Designing an antibody Fv against a Paracoccaceae glyoxalase

The target is a glyoxalase from unclassified Paracoccaceae, possibly one domain of the full protein. The site consists mostly of loops, bordered by helix and strand residues.

Target sequence: MRLDHIQLAIPQDSEDTCREFWVHCLQFKEIEKPENLKLRGGAWFHKEAVEIHLGVETPFFAAKKAHPGIAVKDIHALAGHLEQQGFSVIWDTALPDRDRFFTTDPVGNRIEFLGDT

Starting Fv: VH: EVQLQESGPSLVKPSQTLSLTCSVTGDSSRLYSWSWIRKFPGNKLEYMGYIYFSGITSYHPSLKSRISITRDTSKNQHYLQLSSVTTEDTATYYCANFSLYYWGEGTLVTVSA VL: DIVLTQSPATLSVTPGDSVSLSCRASQSIKFLLHWYQQKSHESPRLLIKYASELASGIPSRFSGSGSGTDFTLSINSVETEDFGMYFCQQAVGELWTFGGGTKLEIK

Computed backbone of the complex, before any changes:
Amino acid sequence: MRLDHIQLAIPQDSEDTCREFWVHCLQFKEIEKPENLKLRGGAWFHKEAVEIHLGVETPFFAAKKAHPGIAVKDIHALAGHLEQQGFSVIWDTALPDRDRFFTTDPVGNRIEFLGDT
Amino acid sequence: EVQLQESGPSLVKPSQTLSLTCSVTGDSSRLYSWSWIRKFPGNKLEYMGYIYFSGITSYHPSLKSRISITRDTSKNQHYLQLSSVTTEDTATYYCANFSLYYWGEGTLVTVSA
Amino acid sequence: DIVLTQSPATLSVTPGDSVSLSCRASQSIKFLLHWYQQKSHESPRLLIKYASELASGIPSRFSGSGSGTDFTLSINSVETEDFGMYFCQQAVGELWTFGGGTKLEIK
């Protein structure tokens, strides 16, 4: 088995704001949704082995605990880039042998990034 | 280049609410998180907390019952409110971006009868 | 809280001297240590991020080293513009703390 995608909830009419994070900051590529799903709103993004689906949910509440964890090759460069773009970068030291930080997408979803081992 | 400027009263009476505004100008269109820091007499710095674009906030535990950080994205401003102040809240207050790369000029607030 | 202890409290030097400032953490903070300079009547300025990464626009005479609990800011050949306060800051979690500072002053 492999992970195919992760869906995150977003508020109505927030797709452009979320593109600032996923496309412009993180350099994900937007991929076309199936025609029968386009009327639901949201957006799909892909980069390397990672596919993220944004789905509109009304009312919207960001999950407090549930989040994707994404491994990256150069976590220090990514953290610096997110900071320069004004996104939060919250490091912890809970994993002694692996660097990780959490960020928040523009609508409040929690995202975890981890360095490769 | 991002520029930040604090404004508000320089004198506040004990038990009142300290209210400050941070105005952001320059190339700040992509910055989503804003921090407040204060410097006490004697060069002691304290990180107070932040606000994110979504409205998510995080506060220093010692301030959590008295602090409120808010923002108005249409004015490119964010605000600090600290209630029930005492003379121990006398400090220079700074706003900054989340990572503390860009600091405002700071504003001295004195809490005195 | 993670306590940062800076030493010495005051360092008196002549321009052209090379100096090292110490910051010690009460527990491991890995590489999560930043250094700031604050001159009289100015705001803090970021010098070094993540223990050793030179911030944009900072002269190469500044460098940072260390990890875990023991960190050093080095200034090679101090210039007259370098006199002032130096602070370290740890960046673990959301409860960030600063050291008490080192004053770099002219001898």

Binder residues are marked HC (heavy chain) or LC (light chain), and numbering is sequential along each chain. Unmarked residues belong to the target. Every structure and binding outcome here is computed rather than measured.

1. Is HC S33A likely to make the binder stickier toward the target? Result: Yes, it is predicted to be stickier. In CDR-H1, HC S33 hydrogen-bonds to the G86 backbone through both its side chain and its own backbone. Alanine only grazes G86 and S88, and HC Y52 leaves F87. These lost contacts do not explain the gain. The replacement is carried forward.

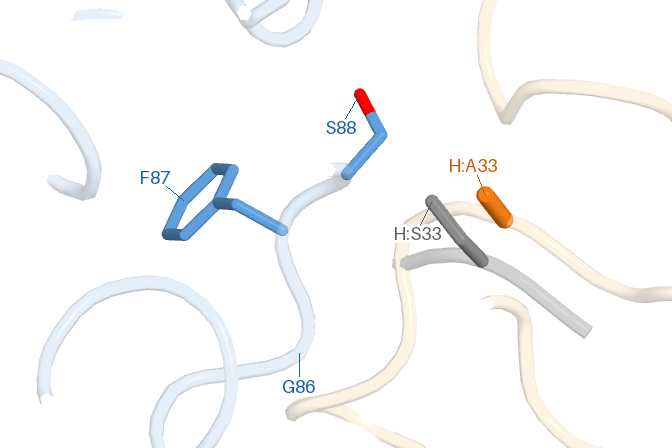
HC S33A beside G86, F87 and S88, with the old side chain gray, the new one orange and target residues blue. Each close-up shows one of several predicted models, with close polar atoms joined by dashes; the description keeps to bonds found in a majority of the models.

2. Does binding get worse or better with HC F98T? Result: Much worse, according to the prediction. The ring of HC F98, in CDR-H3, lies across S88, V89 and I90, whereas threonine hardly reaches S88. Packing also disappears between HC Y52 and P106, and between HC Y101 and E83. A small polar side chain probably cannot cover this largely nonpolar stretch. Phenylalanine stays.

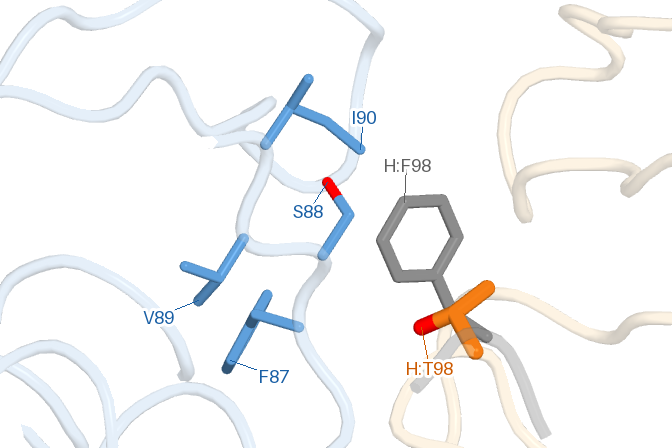
HC F98T beside S88, V89 and I90.

3. Is the interaction likely to be reinforced by HC Y50F + HC Y52T + LC Y50F? Result: No, it is predicted to be undermined. In CDR-H2, HC F50 settles against I90, but HC T52 gives up tyrosine's packing on S88 and T104 to P106, and its hydrogen bond to the T104 backbone. LC F50, in CDR-L2, still touches W91 but lacks the hydroxyl that bonded to E83 and W91. Either set of losses could be responsible, and none of the three is kept.

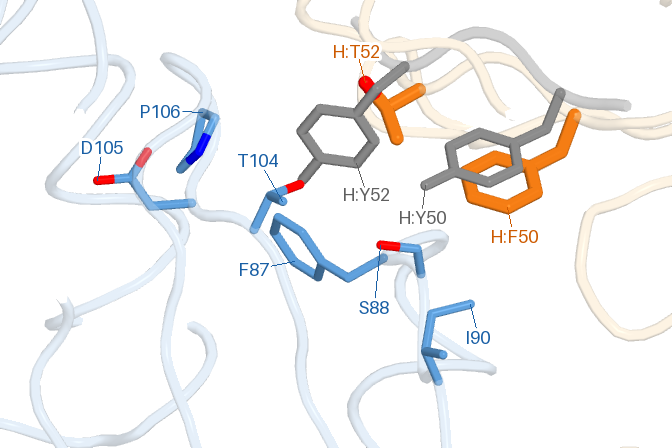
HC Y52T and HC Y50F beside S88, I90, T104 and P106.

4. If we swap in HC L31F, does the binder hold onto the target any differently? Result: Not really; the modelled hold is about the same. This CDR-H1 leucine only brushes G86. Phenylalanine rests against it more fully, apparently to little effect, so leucine stays.

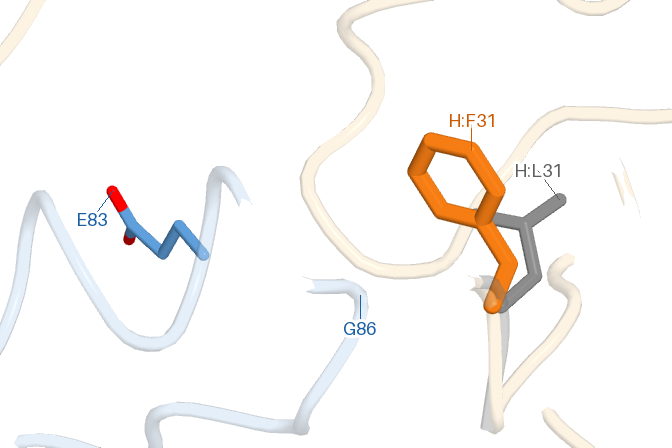
HC L31F beside E83 and G86.

5. Does HC Y32E weaken binding? Result: Yes, it is predicted to. HC Y32, in CDR-H1, covers G86, F87 and P106 and shares a backbone hydrogen bond with G86. Glutamate keeps only the G86 packing. HC R30 gains a salt bridge to E20, and HC L31 reaches E20 and F87, but these gains seem too small to compensate. The replacement is dropped.

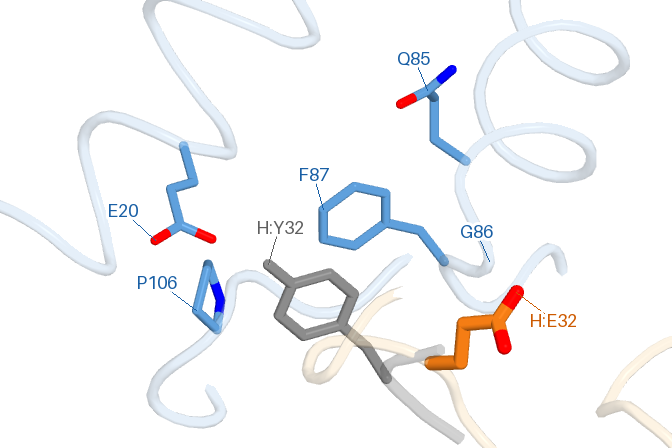
HC Y32E beside E20, G86, F87 and P106.

6. Does HC Y32K + HC Y52K + LC V92W retain less affinity than the best design so far? Result: Yes, its predicted affinity is far lower. HC K32 forms a salt bridge with E20, HC K52 hydrogen-bonds to S88 and T104, and LC W92 in CDR-L3 adds a hydrogen bond to T93. However, both lysines lose the tyrosines' contact with P106. Trading rings for flexible, charged chains may cost more than the new bonds return, though no single cause is isolated. All three are dropped.

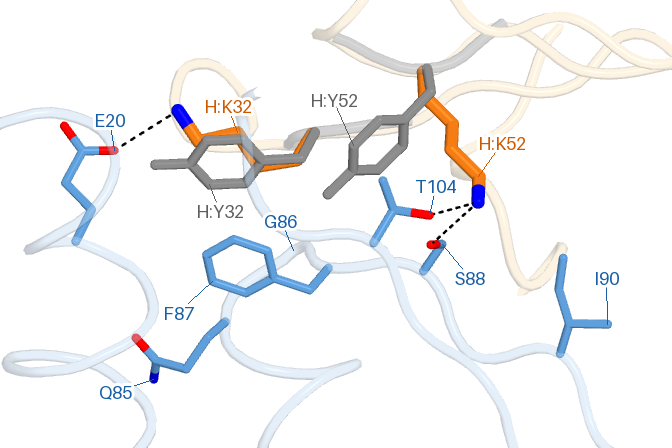
HC Y52K and HC Y32K beside E20, G86, S88 and T104.

7. Is HC Y52G likely to make the binder stickier? Result: No, it is expected to be less sticky. Glycine has no side chain to take over tyrosine's contacts with S88 and T104 to P106. HC Y50 gains contact with I90 and HC F53 with F87, but this apparently does not make up for the loss. Glycine is not kept.

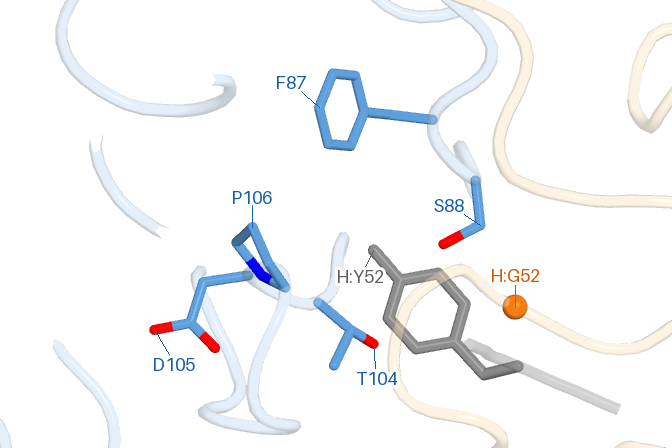
HC Y52G beside S88, T104, D105 and P106.

8. Does binding get worse or better with HC S54L? Result: Worse, by prediction. Both serine and leucine at this CDR-H2 position touch V107. With leucine, neighbouring HC Y52 trades D105 and P106 for F87, which suggests that the extra bulk disturbs the loop's fit. Serine stays.

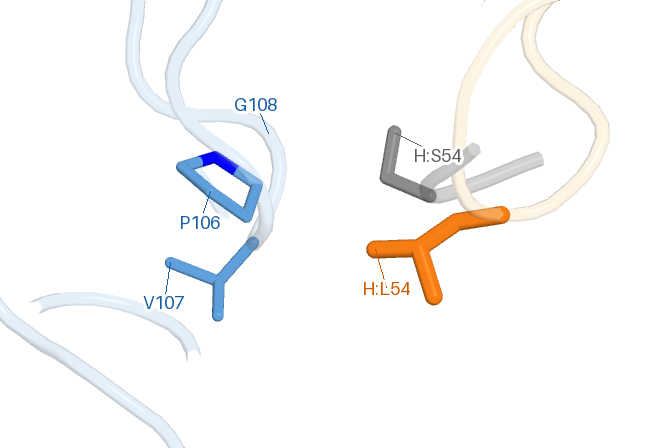
HC S54L beside P106, V107 and G108.

9. Is the interaction likely to be reinforced by HC Y52E? Result: Yes, it is predicted to be reinforced. Glutamate gives up tyrosine's packing on S88, D105 and P106, but stays against T104 and hydrogen-bonds to both S88 and T104. A carboxylate is a good acceptor for hydroxyl groups, so it plausibly suits this serine and threonine pair. HC E52 joins the best design so far.

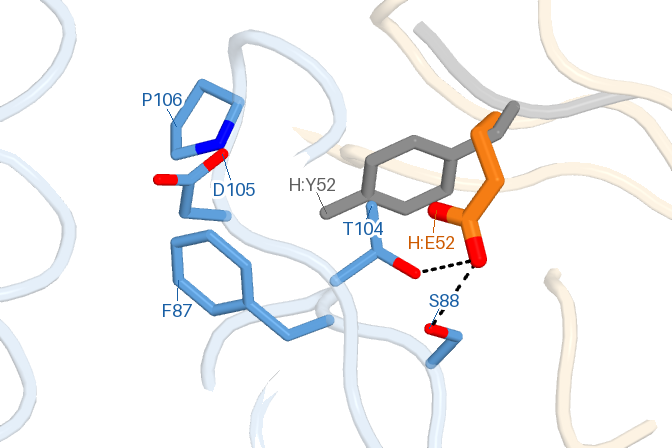
HC Y52E beside S88, T104, D105 and P106.

10. If we swap in HC F98L + HC Y101W + LC E94L, does the binder hold on any differently? Result: Yes, it is predicted to lose much of its hold. In CDR-H3, HC L98 keeps S88 and I90 but misses V89. HC W101 lies against E83 and Q84 without tyrosine's hydrogen bond to E83, although HC S99 gains one. LC L94 touches I90 as glutamate did. The CDR-H3 losses are plausible causes, but the effects cannot be separated. None is kept.

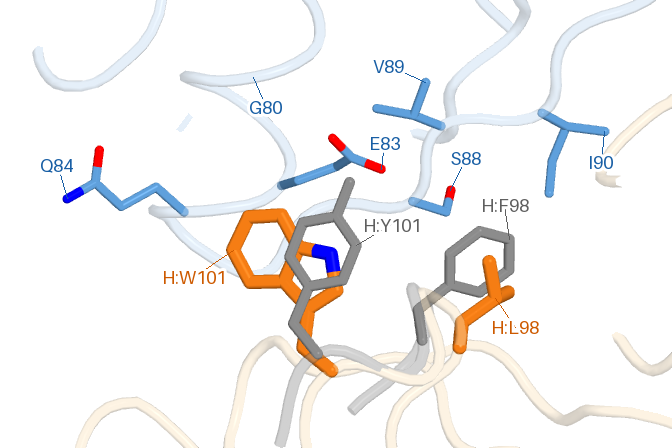
HC F98L and HC Y101W beside E83, Q84, S88, V89 and I90.

11. Does HC A33Q weaken binding? Result: Yes, in the model it does. In the best design so far, HC A33 has a backbone hydrogen bond with G86. Glutamine bonds to S88 instead, while HC E52 loses its own bond to S88 and HC Y32 loses its G86 bond and F87 contact. The longer side chain seems to compete with its neighbours, and alanine stays.

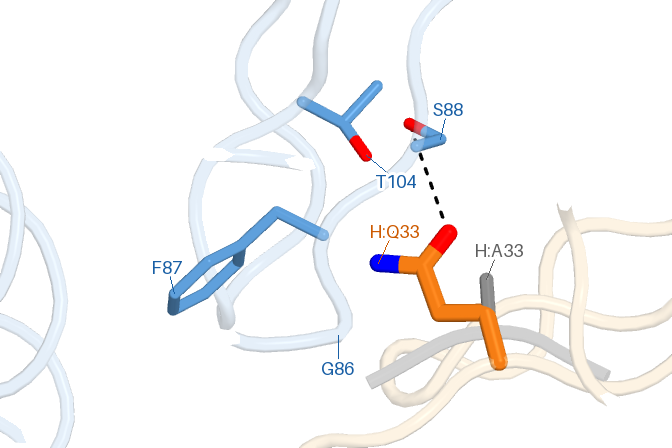
HC A33Q beside G86, F87, S88 and T104.

12. Does HC E52Y + HC S99P + LC L32A retain less affinity than the best design so far? Result: Yes, it is computed to retain far less. HC Y52 undoes round 9 and forfeits the S88 hydrogen bond. HC P99 still touches E83, though proline may constrain CDR-H3. In CDR-L1, LC A32 is too short to reach W91 as leucine did. Each could contribute, and the set is dropped.

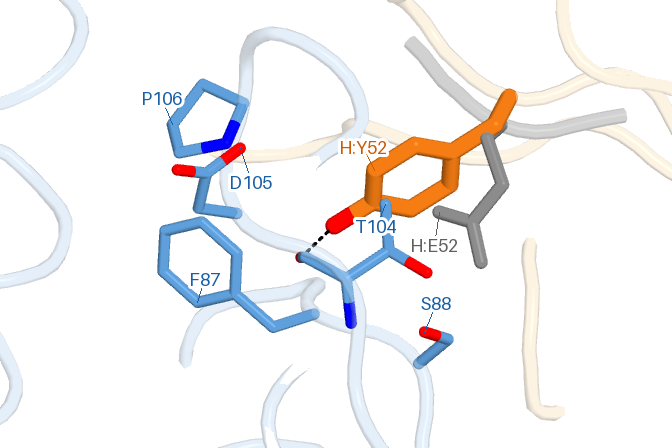
HC E52Y beside S88, T104 and P106.

13. Is HC R30K + HC L31F + LC L32V likely to make the binder stickier? Result: No, predicted binding is about unchanged. HC K30, like the arginine, only skims Q85 and G86, and HC F31 again leans on G86. LC V32 preserves the W91 contact, which suggests that a somewhat smaller nonpolar side chain can serve there. None is carried forward.

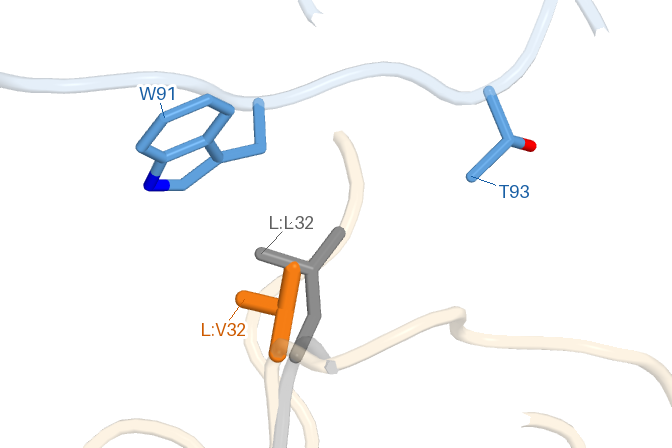
LC L32V beside W91 and T93.

14. Does binding get worse or better with HC S29P + HC Y32A + HC F53Y? Result: Better, the prediction says. HC P29 rests on Q85 and G86, where serine had no lasting contact. HC A32 keeps only the G86 packing, and HC Y53 touches P106 as phenylalanine did. HC R30 now forms a salt bridge with E20, and HC L31 meets E20 and F87. CDR-H1 may sit better this way, but the same neighbouring contacts appeared in round 5, so they alone do not explain the gain. All three replacements are carried forward and share the credit.

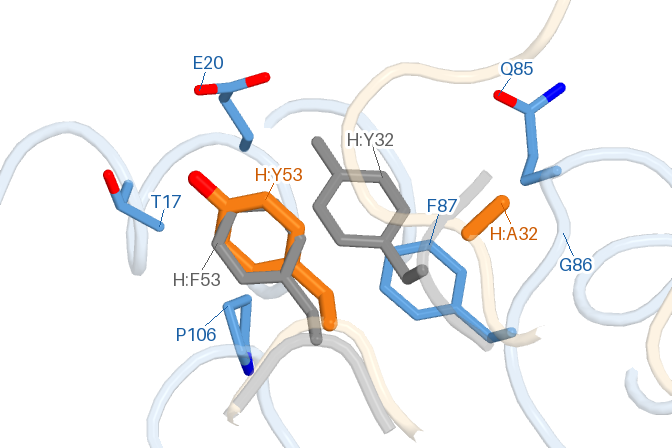
HC Y32A and HC F53Y beside E20, G86, F87 and P106.

15. Is the interaction likely to be reinforced by LC E94Q? Result: No, it is predicted to stay much as it is. Both side chains at this CDR-L3 position lie against I90, so the negative charge appears to matter little. Glutamate stays.

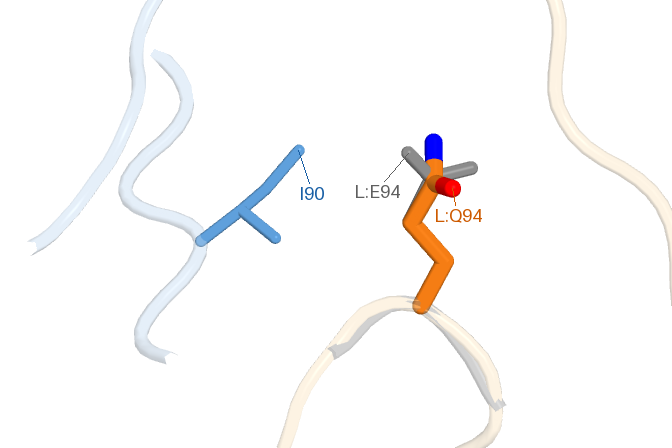
LC E94Q beside I90.

16. If we swap HC L31F into the altered CDR-H1, does the binder hold on any differently? Result: Not really; the expected hold is about the same. HC L31 now touches T17, E20, F87 and P106, and phenylalanine meets the same residues. Either nonpolar side chain seems to fit, and leucine stays.

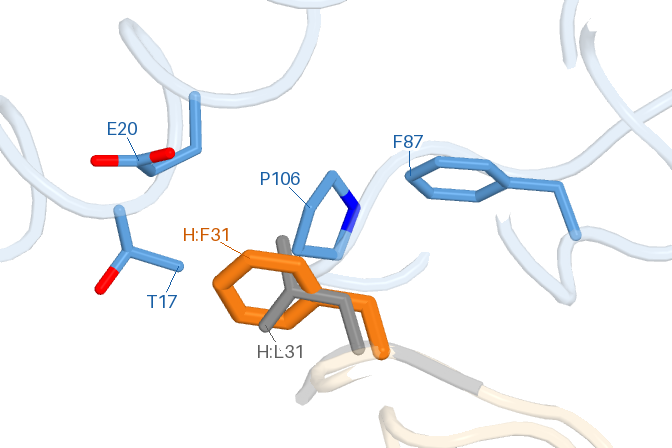
HC L31F beside T17, E20, F87 and P106.

17. Does HC R30K + HC A32Y + HC E52Y weaken binding? Result: Yes, weaker binding is predicted. HC K30 keeps the E20 salt bridge but lacks arginine's hydrogen bond to T17. HC Y32 regains its earlier contacts and bonds to E20, while HC L31 loses E20 and F87, as if the two compete for space. HC Y52 again gives up the S88 hydrogen bond, which may account for some of the decline, given round 9. The set is dropped.

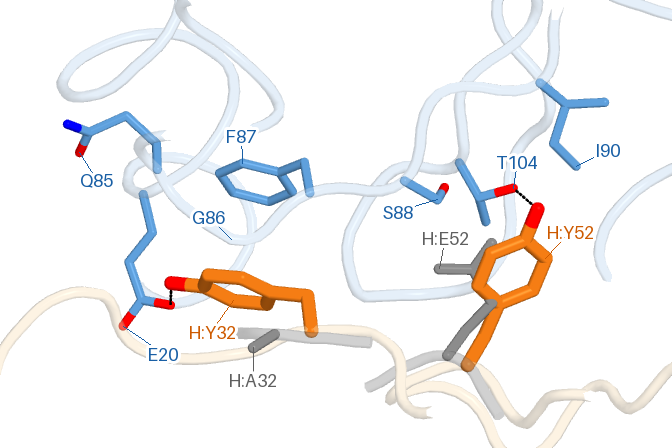
HC A32Y and HC E52Y beside E20, G86, F87, S88 and T104.

18. Does HC E52Y + HC S54L + LC L32A retain less affinity than the best design so far? Result: Yes, far less is predicted. HC Y52 loses the S88 bond and LC A32 loses W91. HC L54 still touches V107, but HC I56 leaves G108 and HC P29 leaves G86. Rounds 8 and 9 already count against both HC replacements, so the share due to LC A32 is uncertain. None is kept.

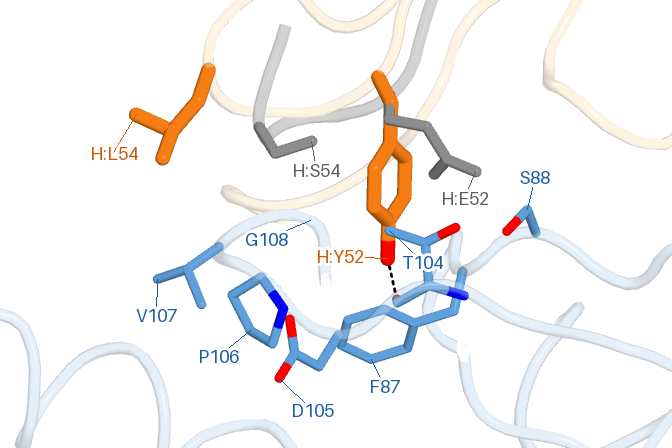
HC E52Y and HC S54L beside S88, T104, V107 and G108.

The best design overall carries HC S29P + HC Y32A + HC S33A + HC Y52E + HC F53Y, with the LC unchanged. It is predicted to bind far better than the starting Fv, and its interface is modelled with confidence.

Final Fv: VH: EVQLQESGPSLVKPSQTLSLTCSVTGDSPRLAAWSWIRKFPGNKLEYMGYIEYSGITSYHPSLKSRISITRDTSKNQHYLQLSSVTTEDTATYYCANFSLYYWGEGTLVTVSA VL: DIVLTQSPATLSVTPGDSVSLSCRASQSIKFLLHWYQQKSHESPRLLIKYASELASGIPSRFSGSGSGTDFTLSINSVETEDFGMYFCQQAVGELWTFGGGTKLEIK

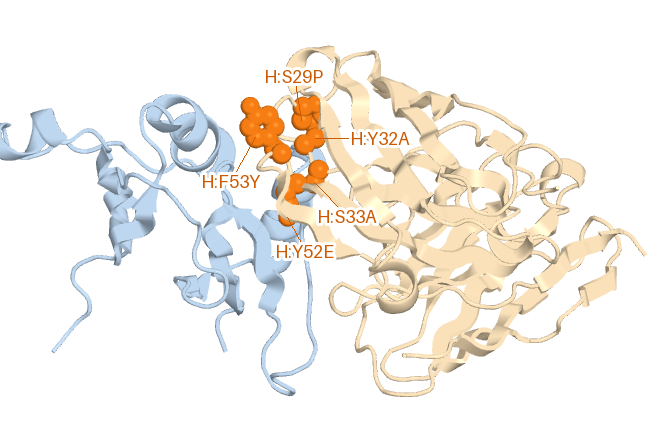
The whole final complex, with the target pale blue, the binder pale orange and side chains that differ from the start shown as orange spheres.

The predictions favor a binder that covers the loop from S88 to W91 with aromatic and other nonpolar side chains. HC F98 spans S88 to I90, while LC F31, LC L32 and LC Y50 gather around W91. The tyrosines HC Y101 and LC Y50 also hydrogen-bond to E83. Of these positions, only HC 98 is tested alone.

In CDR-H2, the predictions favor glutamate at HC 52, bonding to S88 and T104, and a small serine at HC 54. In CDR-H1, they favor alanine at HC 33 beside G86. They also favor HC P29 and HC A32 as a set with HC Y53, an arrangement in which HC R30 and HC L31 reach T17 and E20. HC 31 accepts leucine or phenylalanine, and LC 94 accepts glutamate or glutamine.

The predictions argue against threonine at HC 98, glycine at HC 52, glutamate at HC 32, and added bulk at HC 33 or HC 54. Less certainly, because the evidence comes from combined replacements, they also argue against shrinking LC 32 to alanine or removing the tyrosine hydroxyls that meet E83.